The starting design was a nanobody directed at a NUDIX domain-containing protein from the Terrabacteria group. It had no reliably predicted position on that target, so none of its residues could be assigned a contact.

Target sequence: MKKDYRKVYTNMCMVYNENGEILVELRLKGDWPGLTFPGGHIEDGEDPLNAVKREVKEETGLTISDVEFVDEFVWCNDEKNEYDIALLYRTKNYHGKLESSPEGPVFFVKVSEVNQHPFSTDFDKVLELMLSKPSKLHF

Starting nanobody: EVQLVESGGGLVQPGGSLTLSCAASGFTFSIRDLAWYRQAPGKKRELVAFINRRGDTDYMDSVKGRFTISRDNAKNSVYLQMNSLRAEDTAVYYCAAILEESDSLSWGQGTLVTVSS

Co-folded model of the target and the binder:
């Protein structure tokens, strides 16, 4: 990593079910328009698991539990001198009624059908990690 | 059966206007999030405009200020008013709704908009 770049910590969560469907958000605007996972910035001093539960609730209306850490994904933003470090989580344990935010629709899609939507940057690579078997935690 | 039927597409000159309509049936319209997507030749389908069940709206950056999404719950219809049309707005436009039982997106058949002089 470049030493003078600041690190920005975010999260992403793949909520999934036994029908091979994943919960996605299709963003209209911002730096990363297109299909993505629910998530956002981790606040200073916030526990990472509490942060991901908060973001999923805020963006989708769903309450999640039994959240598993999967991996991290790093984007380099040379324009801002930043690394965006996304902590990746997944869970099949959710309840509540799905409700889209004003920023775009949130919906379940079959993994086999994700290509029907435009991807946010590297969504395919993030999805590949999300679908991998559990690995040793490294943060 | 869920049906979404778009209409109002056609040929228009740059700077012109069109209103797209989508008639919906087979679901409870008033509690659904609705959207317009478009797909230009050789491009992936993209979200153009979104309106949730509470009436909040949002738009892709390139159409903001030119396009307006609206809904009429009494008529089970969603609309896209397109003003100041540009050649790059040429696409097939699709109406979409999120279905309650599956929480998945359902599409209409599409209506073609061609912006050409």
């Amino acid at each position: 990593m470049k030493k003078d770049y600041r690190k920005v910590y975010t999260n992403m969560c793949m909520v999934y079910n036994e029908n091979g469907e994943i919960l996605v958000e299709l963003r209209l605007k911002g730096d990363w328009p297109g299909l993505t996972f629910p998530g956002g910035h981790i606040e200073d001093g916030e526990d990472p698991l509490n942060a991901v539960k908060r973001e999923v609730k805020e963006e989708t209306g769903l309450t999640i539990s039994d959240v598993e850490f999967v991996d991290e994904f790093v984007w380099c933003n040379d324009e801002k001198n930043e690394y965006d470090i996304a902590l990746l989580y997944r869970t099949k344990n959710y309840h509540g009624k799905l409700e889209s935010s004003p920023e775009g629709p949130v919906f379940f899609v079959k993994v086999s059908e994700v290509n029907q939507h435009p991807f946010s940057t590297d969504f395919d690579k993030v999805l590949e990690l999300m679908l991998s078997k559990p690995s040793k935690l490294h943060f | 059966e869920v049906q979404l039927v778009e209409s109002g597409g056609g040929l228009v000159q740059p700077g012109g206007s069109l209103t797209l309509s989508c008639a919906a049936s087979g679901f409870t319209f008033s509690i659904r999030d609705l959207a317009w997507y478009r797909q230009a030749p050789g491009k992936k389908r993209e979200l153009v405009a979104f309106i949730n069940r509470r009436g909040d709206t949002d738009y892709m950056d390139s159409v903001k200020g030119r396009f307006t999404i609206s809904r009429d719950n009494a008529k089970n219809s969603v609309y896209l008013q397109m003003n100041s049309l540009r050649a790059e707005d040429t696409a097939v436009y699709y109406c979409a709704a999120i279905l309650e039982e599956s929480d998945s997106l359902s599409w209409g058949q599409g209506t073609l908009v061609t912006v050409s002089s």

All structures and binding effects here were computed, not measured, and each verdict reflects how a predicted interface was rated. Residues are numbered sequentially along each chain, without an antibody numbering scheme. Every substitution was made in the nanobody, on the running best.

## Trial 1: F50→V + L105→Y

The first trial shrank an aromatic residue in CDR2 and introduced one in CDR3. Neither original residue had a known partner. The pair was predicted to diminish binding. The nanobody's placement stayed uncertain, leaving no contacts to explain the result, and the starting design remained the running best.

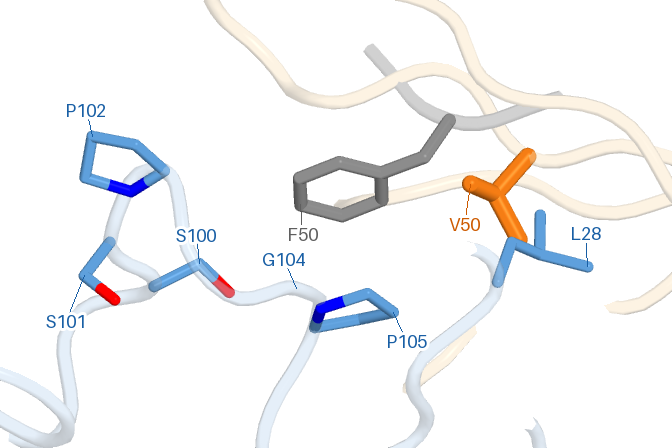
F50→V with target L28, S100, P102 and P105; in the close-ups, the old side chain is gray, the new one orange and target residues blue. Each close-up shows one of several predicted models, with close polar atoms joined by dashes; only those that persist from model to model count as bonds in the text.

## Trial 2: Y59→N + S104→I

A small amide replaced the tyrosine ring in CDR2, while a CDR3 serine became a branched hydrophobic residue. Predicted binding diminished. With no dependable pose before or after, the cost could not be traced to either site, and both substitutions were dropped.

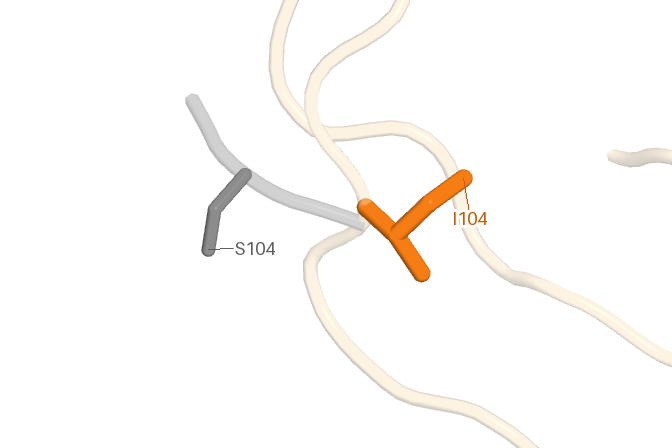
S104→I, with the old binder overlaid on the new pose and no target residue near enough to draw.

## Trial 3: I98→V + L105→H

Both substitutions reduced the hydrophobicity of CDR3, one by trimming a carbon and the other by introducing a polar ring. Together they were predicted to diminish binding. The complex remained ill defined, and the starting design was kept.

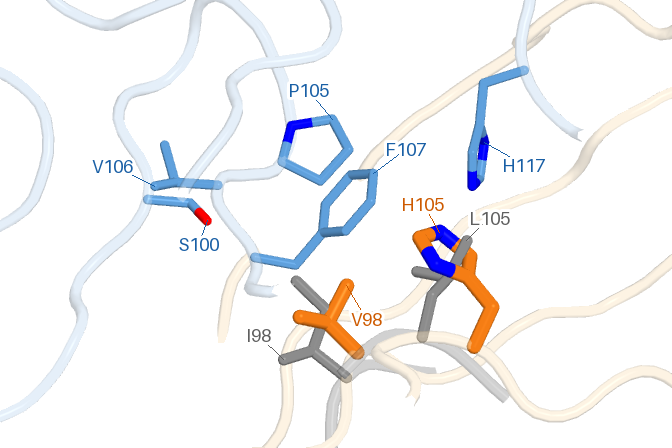
I98→V + L105→H, shown with target P105, V106, F107 and H117.

## Trial 4: D33→K + I98→D

This trial reversed a negative charge in CDR1 and put an acid in place of a hydrophobic CDR3 residue. The computed effect was to diminish binding. Charged groups are costly to bury without a partner, but there was no trustworthy pose to show whether that had happened.

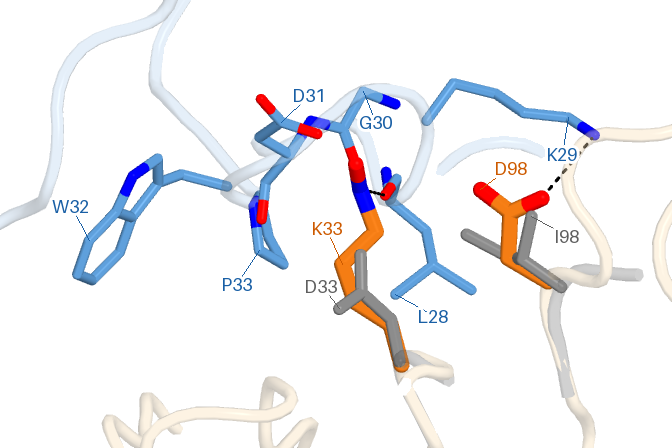
D33→K + I98→D, with the old binder overlaid on the new pose, beside target L28, K29, D31 and W32.

## Trial 5: D33→N + F50→N

Again on the starting design, asparagine replaced both the CDR1 aspartate and the CDR2 phenylalanine, removing a charge and an aromatic face. Binding was predicted to diminish, and the variant found no settled position on the target.

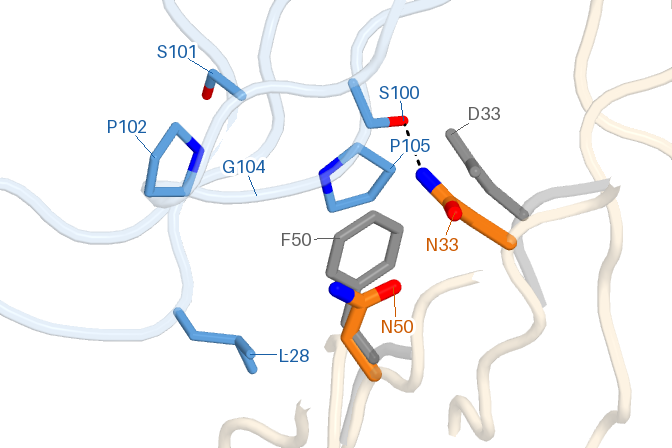
D33→N + F50→N, shown with target L28, S100, P102 and P105.

## Trial 6: D33→R + F50→W

The same positions received larger side chains, a positively charged arginine and a tryptophan. This pairing, too, was predicted to diminish binding, and its placement was unresolved. Because the substitutions came together, neither could be judged alone.

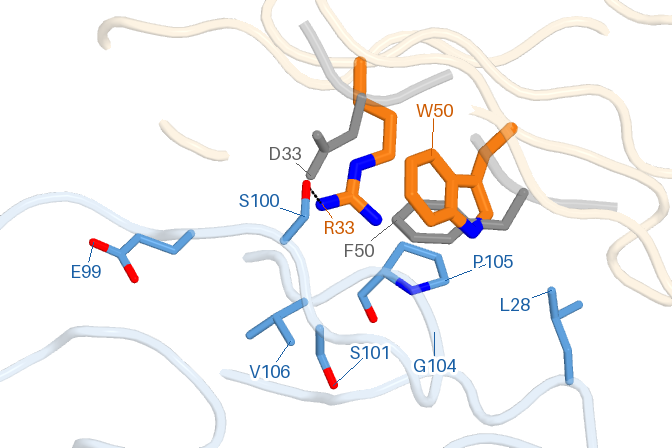
D33→R + F50→W, shown with target L28, E99, S100 and P105.

## Trial 7: F50→Q + D58→I

Within CDR2, an aromatic residue became polar and an acidic one became hydrophobic. The exchange diminished predicted binding. It yielded no credible interface to interpret, and the starting design stayed in place.

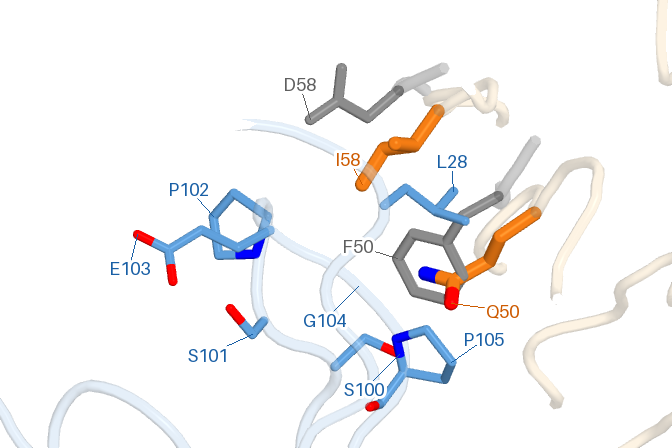
F50→Q + D58→I, shown with target L28 and the loop from S100 to P105.

## Trial 8: D56→R + L105→D

A CDR2 acid became basic, and the CDR3 leucine became acidic. Redistributing charge in this way was predicted to diminish binding. How the nanobody sat was still unclear, and so was the reason.

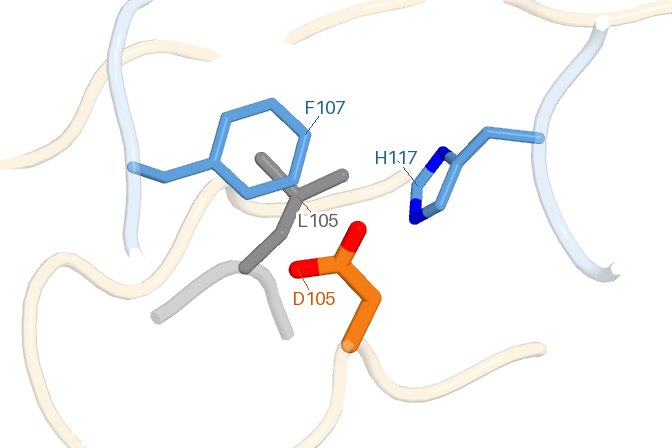
L105→D, shown with target F107 and H117.

## Trial 9: E100→Y + D103→V

Two CDR3 acids gave way to an aromatic and a branched aliphatic residue, making the loop much less negative. The prediction was for diminished binding. The added hydrophobic surface brought no definite pose, and the pair was discarded.

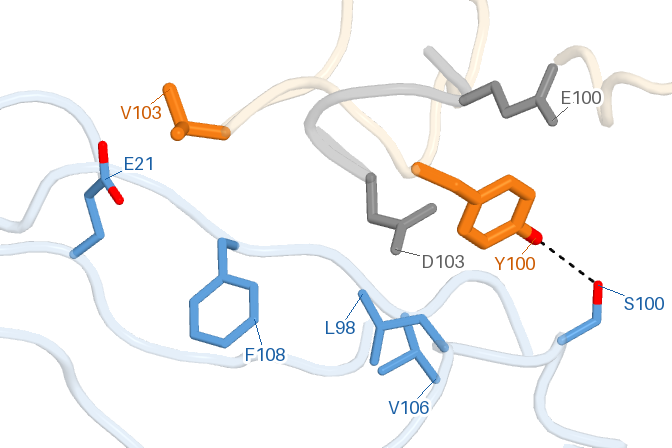
E100→Y + D103→V, with the old binder overlaid on the new pose, near target E21, L98, V106 and F108.

## Trial 10: D58→E + D103→V

The same CDR3 valine was combined with a longer acid in CDR2. Once more, binding was expected to diminish. The valine was common to this trial and the previous one, but without a firm pose or a single substitution it could not be blamed.

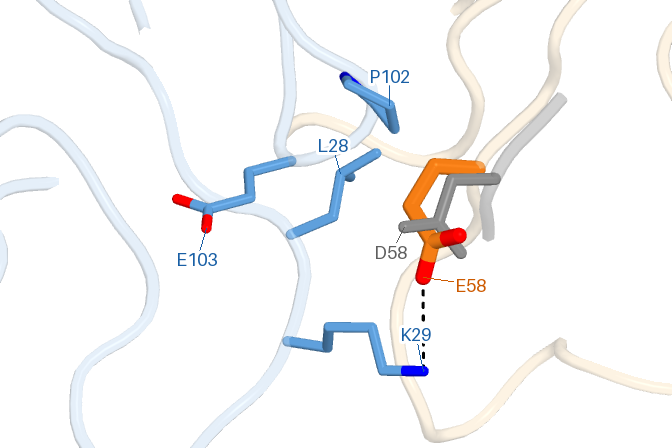
D58→E, shown with target L28, K29, P102 and E103.

## Trial 11: E100→D + L105→R

In CDR3, a glutamate was shortened and the leucine was exchanged for arginine. These changes were predicted to diminish binding, with no reliable contacts to say why. The starting design was still the running best.

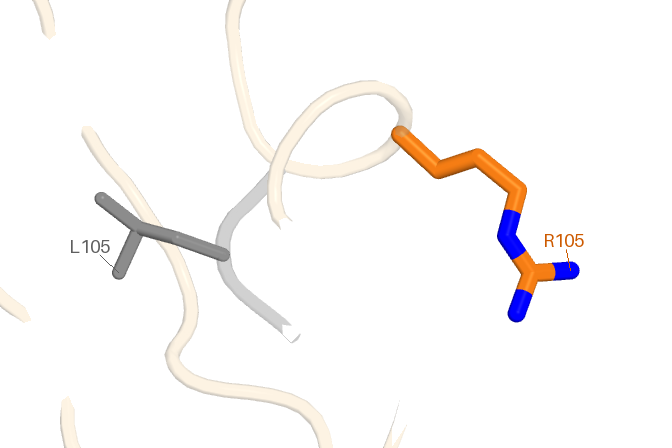
L105→R, with the old binder overlaid on the new pose and no target residue within drawing range.

## Trial 12: R54→G + D103→M

This trial removed an arginine side chain from CDR2 and replaced a CDR3 aspartate with flexible, hydrophobic methionine. Neither old residue had an assignable contact. The pair was predicted to boost binding greatly and became the running best.

The nanobody now had a defined pose. Its M103 lay against target Y94, L98 and F108 and formed a main-chain hydrogen bond with the backbone of F108, a strand residue. Its G54 made no consistent contact. The methionine may have helped seat CDR3 on that hydrophobic patch, while glycine may have removed an awkward charge or let CDR2 bend differently. The trial did not separate these possibilities.

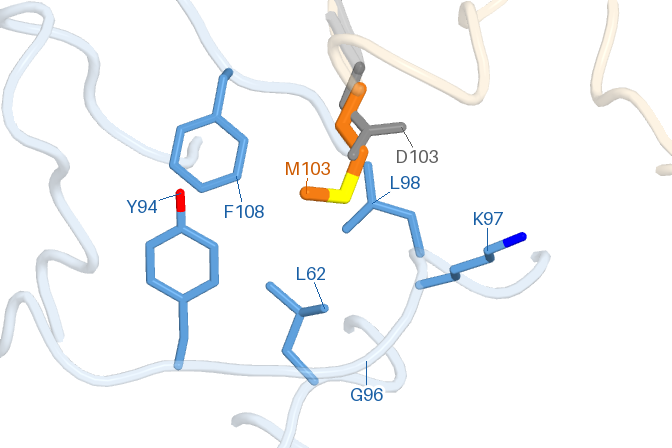
D103→M, shown with target L62, Y94, L98 and F108.

## Trial 13: D58→N + S104→R

In the running best, D58 of CDR2 rested against target L28 and K29, forming a salt bridge with the lysine. S104 of CDR3 only grazed target F107 and F108. The substitutions boosted predicted binding, and both were carried forward.

The new N58 kept the contact with target L28 and hydrogen-bonded to K29 and the backbone of P102. The new R104 reached along target F108 and E21, making a salt bridge with the glutamate despite the nearby positive charge of target K110. Elsewhere, binder R32 gained a hydrogen bond to the backbone of target V106, and binder W107 gained one to target Q116. Packing was lost between binder D33 and target S100, and between binder K44 and target N115.

Either substitution could have helped. Asparagine can donate a hydrogen bond to a backbone carbonyl, which a charged aspartate cannot, and arginine offers reach and charge that serine lacks.

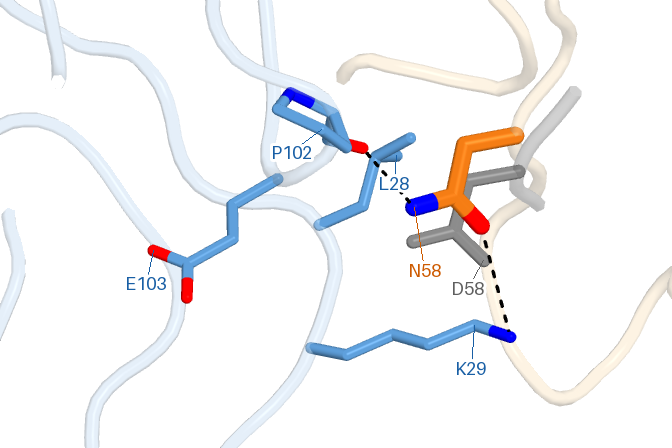
D58→N, shown with target L28, K29, P102 and E103.

## Trial 14: R104→D + L105→F

Adjacent CDR3 residues changed together. Binder R104 had paired with target E21 and leaned on F108, while binder L105 had touched target F107. Binding was predicted to diminish sharply, so the trial 13 design was retained.

D104 held no lasting contact with the target, although binder F105 met both target F107 and H117. The nanobody also lost the hydrogen bond from its R32 to target V106, the packing of its Y37 against target H117, and the backbone bond from its M103 to target F108. A short acid was probably a poor replacement beside target E21, but the bulkier phenylalanine could also have displaced its neighbours.

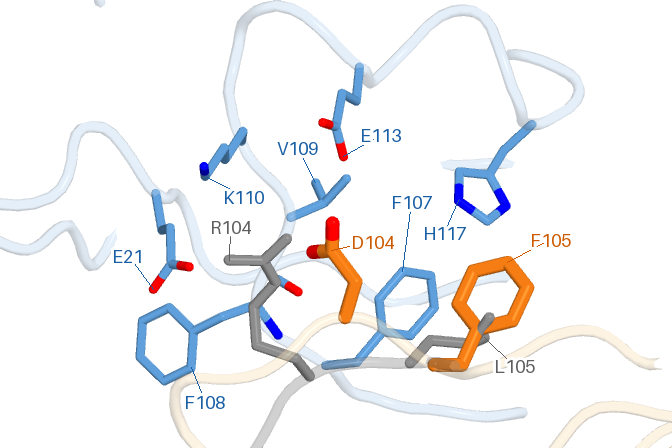
R104→D + L105→F, shown with target E21, F107, F108, K110 and H117.

## Trial 15: F50→L + R104→E

The ring of binder F50 had covered target loop residues S100, G104 and P105, and binder R104 had engaged target E21 and F108. Replacing them was predicted to diminish binding severely, and the running best was unchanged.

The nanobody could no longer be placed with confidence. Both acids tried at position 104 had now accompanied large losses, consistent with repulsion from target E21. Neither was tested alone, however, and here the loss of a flat ring against the target loop may also have mattered.

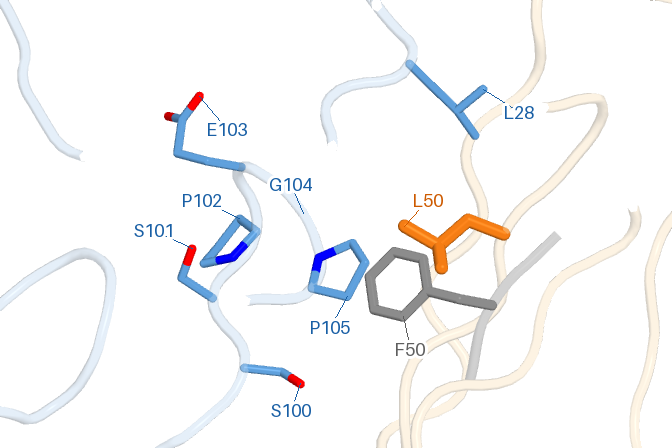
F50→L, shown with target L28, S100, P102, G104 and P105.

## Trial 16: E100→A + M103→V

In CDR3, E100 had formed a salt bridge with target K97, and M103 had nestled against target L98 and F108. With these smaller side chains, predicted binding diminished steeply, and the pair was set aside.

A100 had no stable target partner, whereas V103 preserved both the packing and the backbone bond to target F108. Binder R104, however, lost its packing against target E21 and F108, and binder R32 lost its bond to target V106. The missing salt bridge may have contributed, or valine, which branches close to the backbone, may have shifted the adjoining arginine.

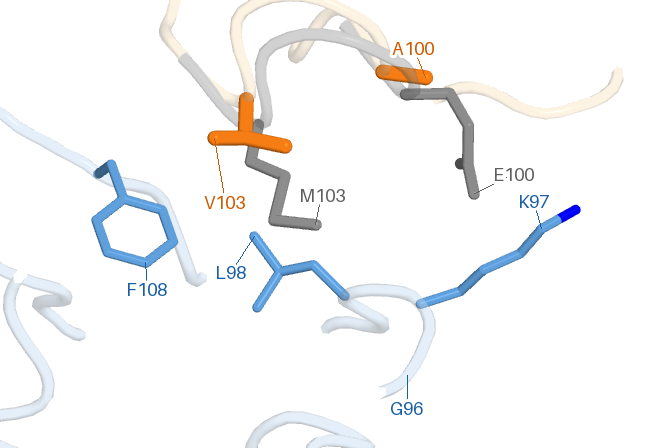
E100→A + M103→V, shown with target G96, K97, L98 and F108.

## Trial 17: F29→Y + M103→D

F29 in CDR1, which had no regular contact with the target, gained a hydroxyl. Binder M103, which lay against target L98 and F108, reverted to the original aspartate. This combination was predicted to boost binding and became the running best.

Y29 likewise made no persistent contact. D103 no longer packed against target F108 but kept the backbone bond to it and still touched target L98. In CDR2, N52 gained a hydrogen bond to the backbone of target S100, while binder R53 came against target K97 and bonded to the backbone of L98. Binder I98 lost contact with target P105, and binder E100 lost its salt bridge to target K97.

A modest resettling toward CDR2 may explain the gain, though neither substitution can take sole credit. In this background, both the methionine and the E100 salt bridge appeared dispensable.

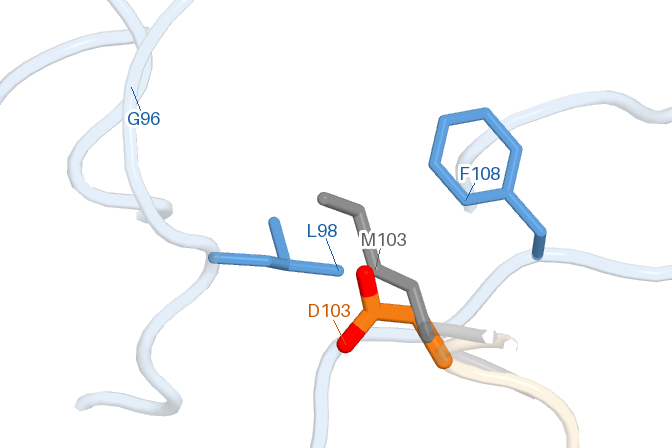
M103→D, shown with target G96, L98 and F108.

## The resulting design

The trial 17 design was the best overall, with a confidently modelled interface and predicted binding far above that of the start. Its net changes were F29→Y + R54→G + D58→N + S104→R.

Final nanobody: EVQLVESGGGLVQPGGSLTLSCAASGFTYSIRDLAWYRQAPGKKRELVAFINRGGDTNYMDSVKGRFTISRDNAKNSVYLQMNSLRAEDTAVYYCAAILEESDRLSWGQGTLVTVSS

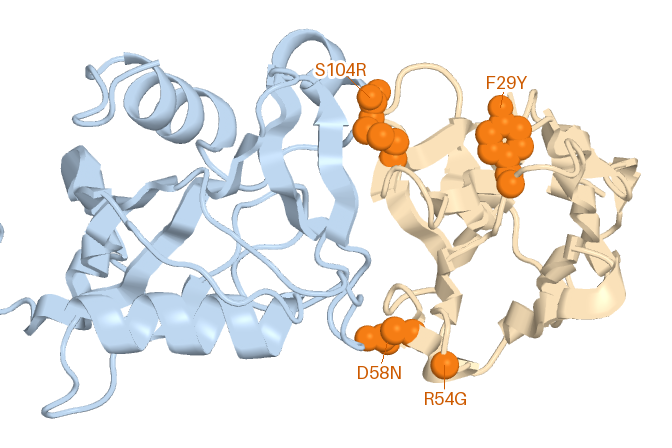
The whole final complex, with the target pale blue, the binder pale orange and side chains that differ from the start as orange spheres.

## What this target wants from a binder

The predictions favored a CDR3 laid against the target strand carrying F107 and F108. Binder position 103 supplied a backbone hydrogen bond, with either methionine or aspartate, and aliphatic I98 and L105 covered target F107. A long, positive side chain suited position 104, where arginine ultimately formed salt bridges with target E21 and E113.

Against the target loop from L98 to P105, the favored design combined aromatic F50 with hydrogen-bonding R32, D33, N52, R53 and N58, and its R53 also paired with target E99. The framework contributed as well: binder Y37, L47 and W107 offered broad side chains to target L26, L28, P105 and H117, and binder D61 paired with target K29. Glycine at binder position 54 was present in every design with a defined pose, so it seems worth keeping, although its effect was never isolated.

The predictions argued against an acid at binder position 104, replacing F50 or L105, and valine at 103. Each of these was tried only alongside another substitution, so they are cautions drawn from recurring patterns.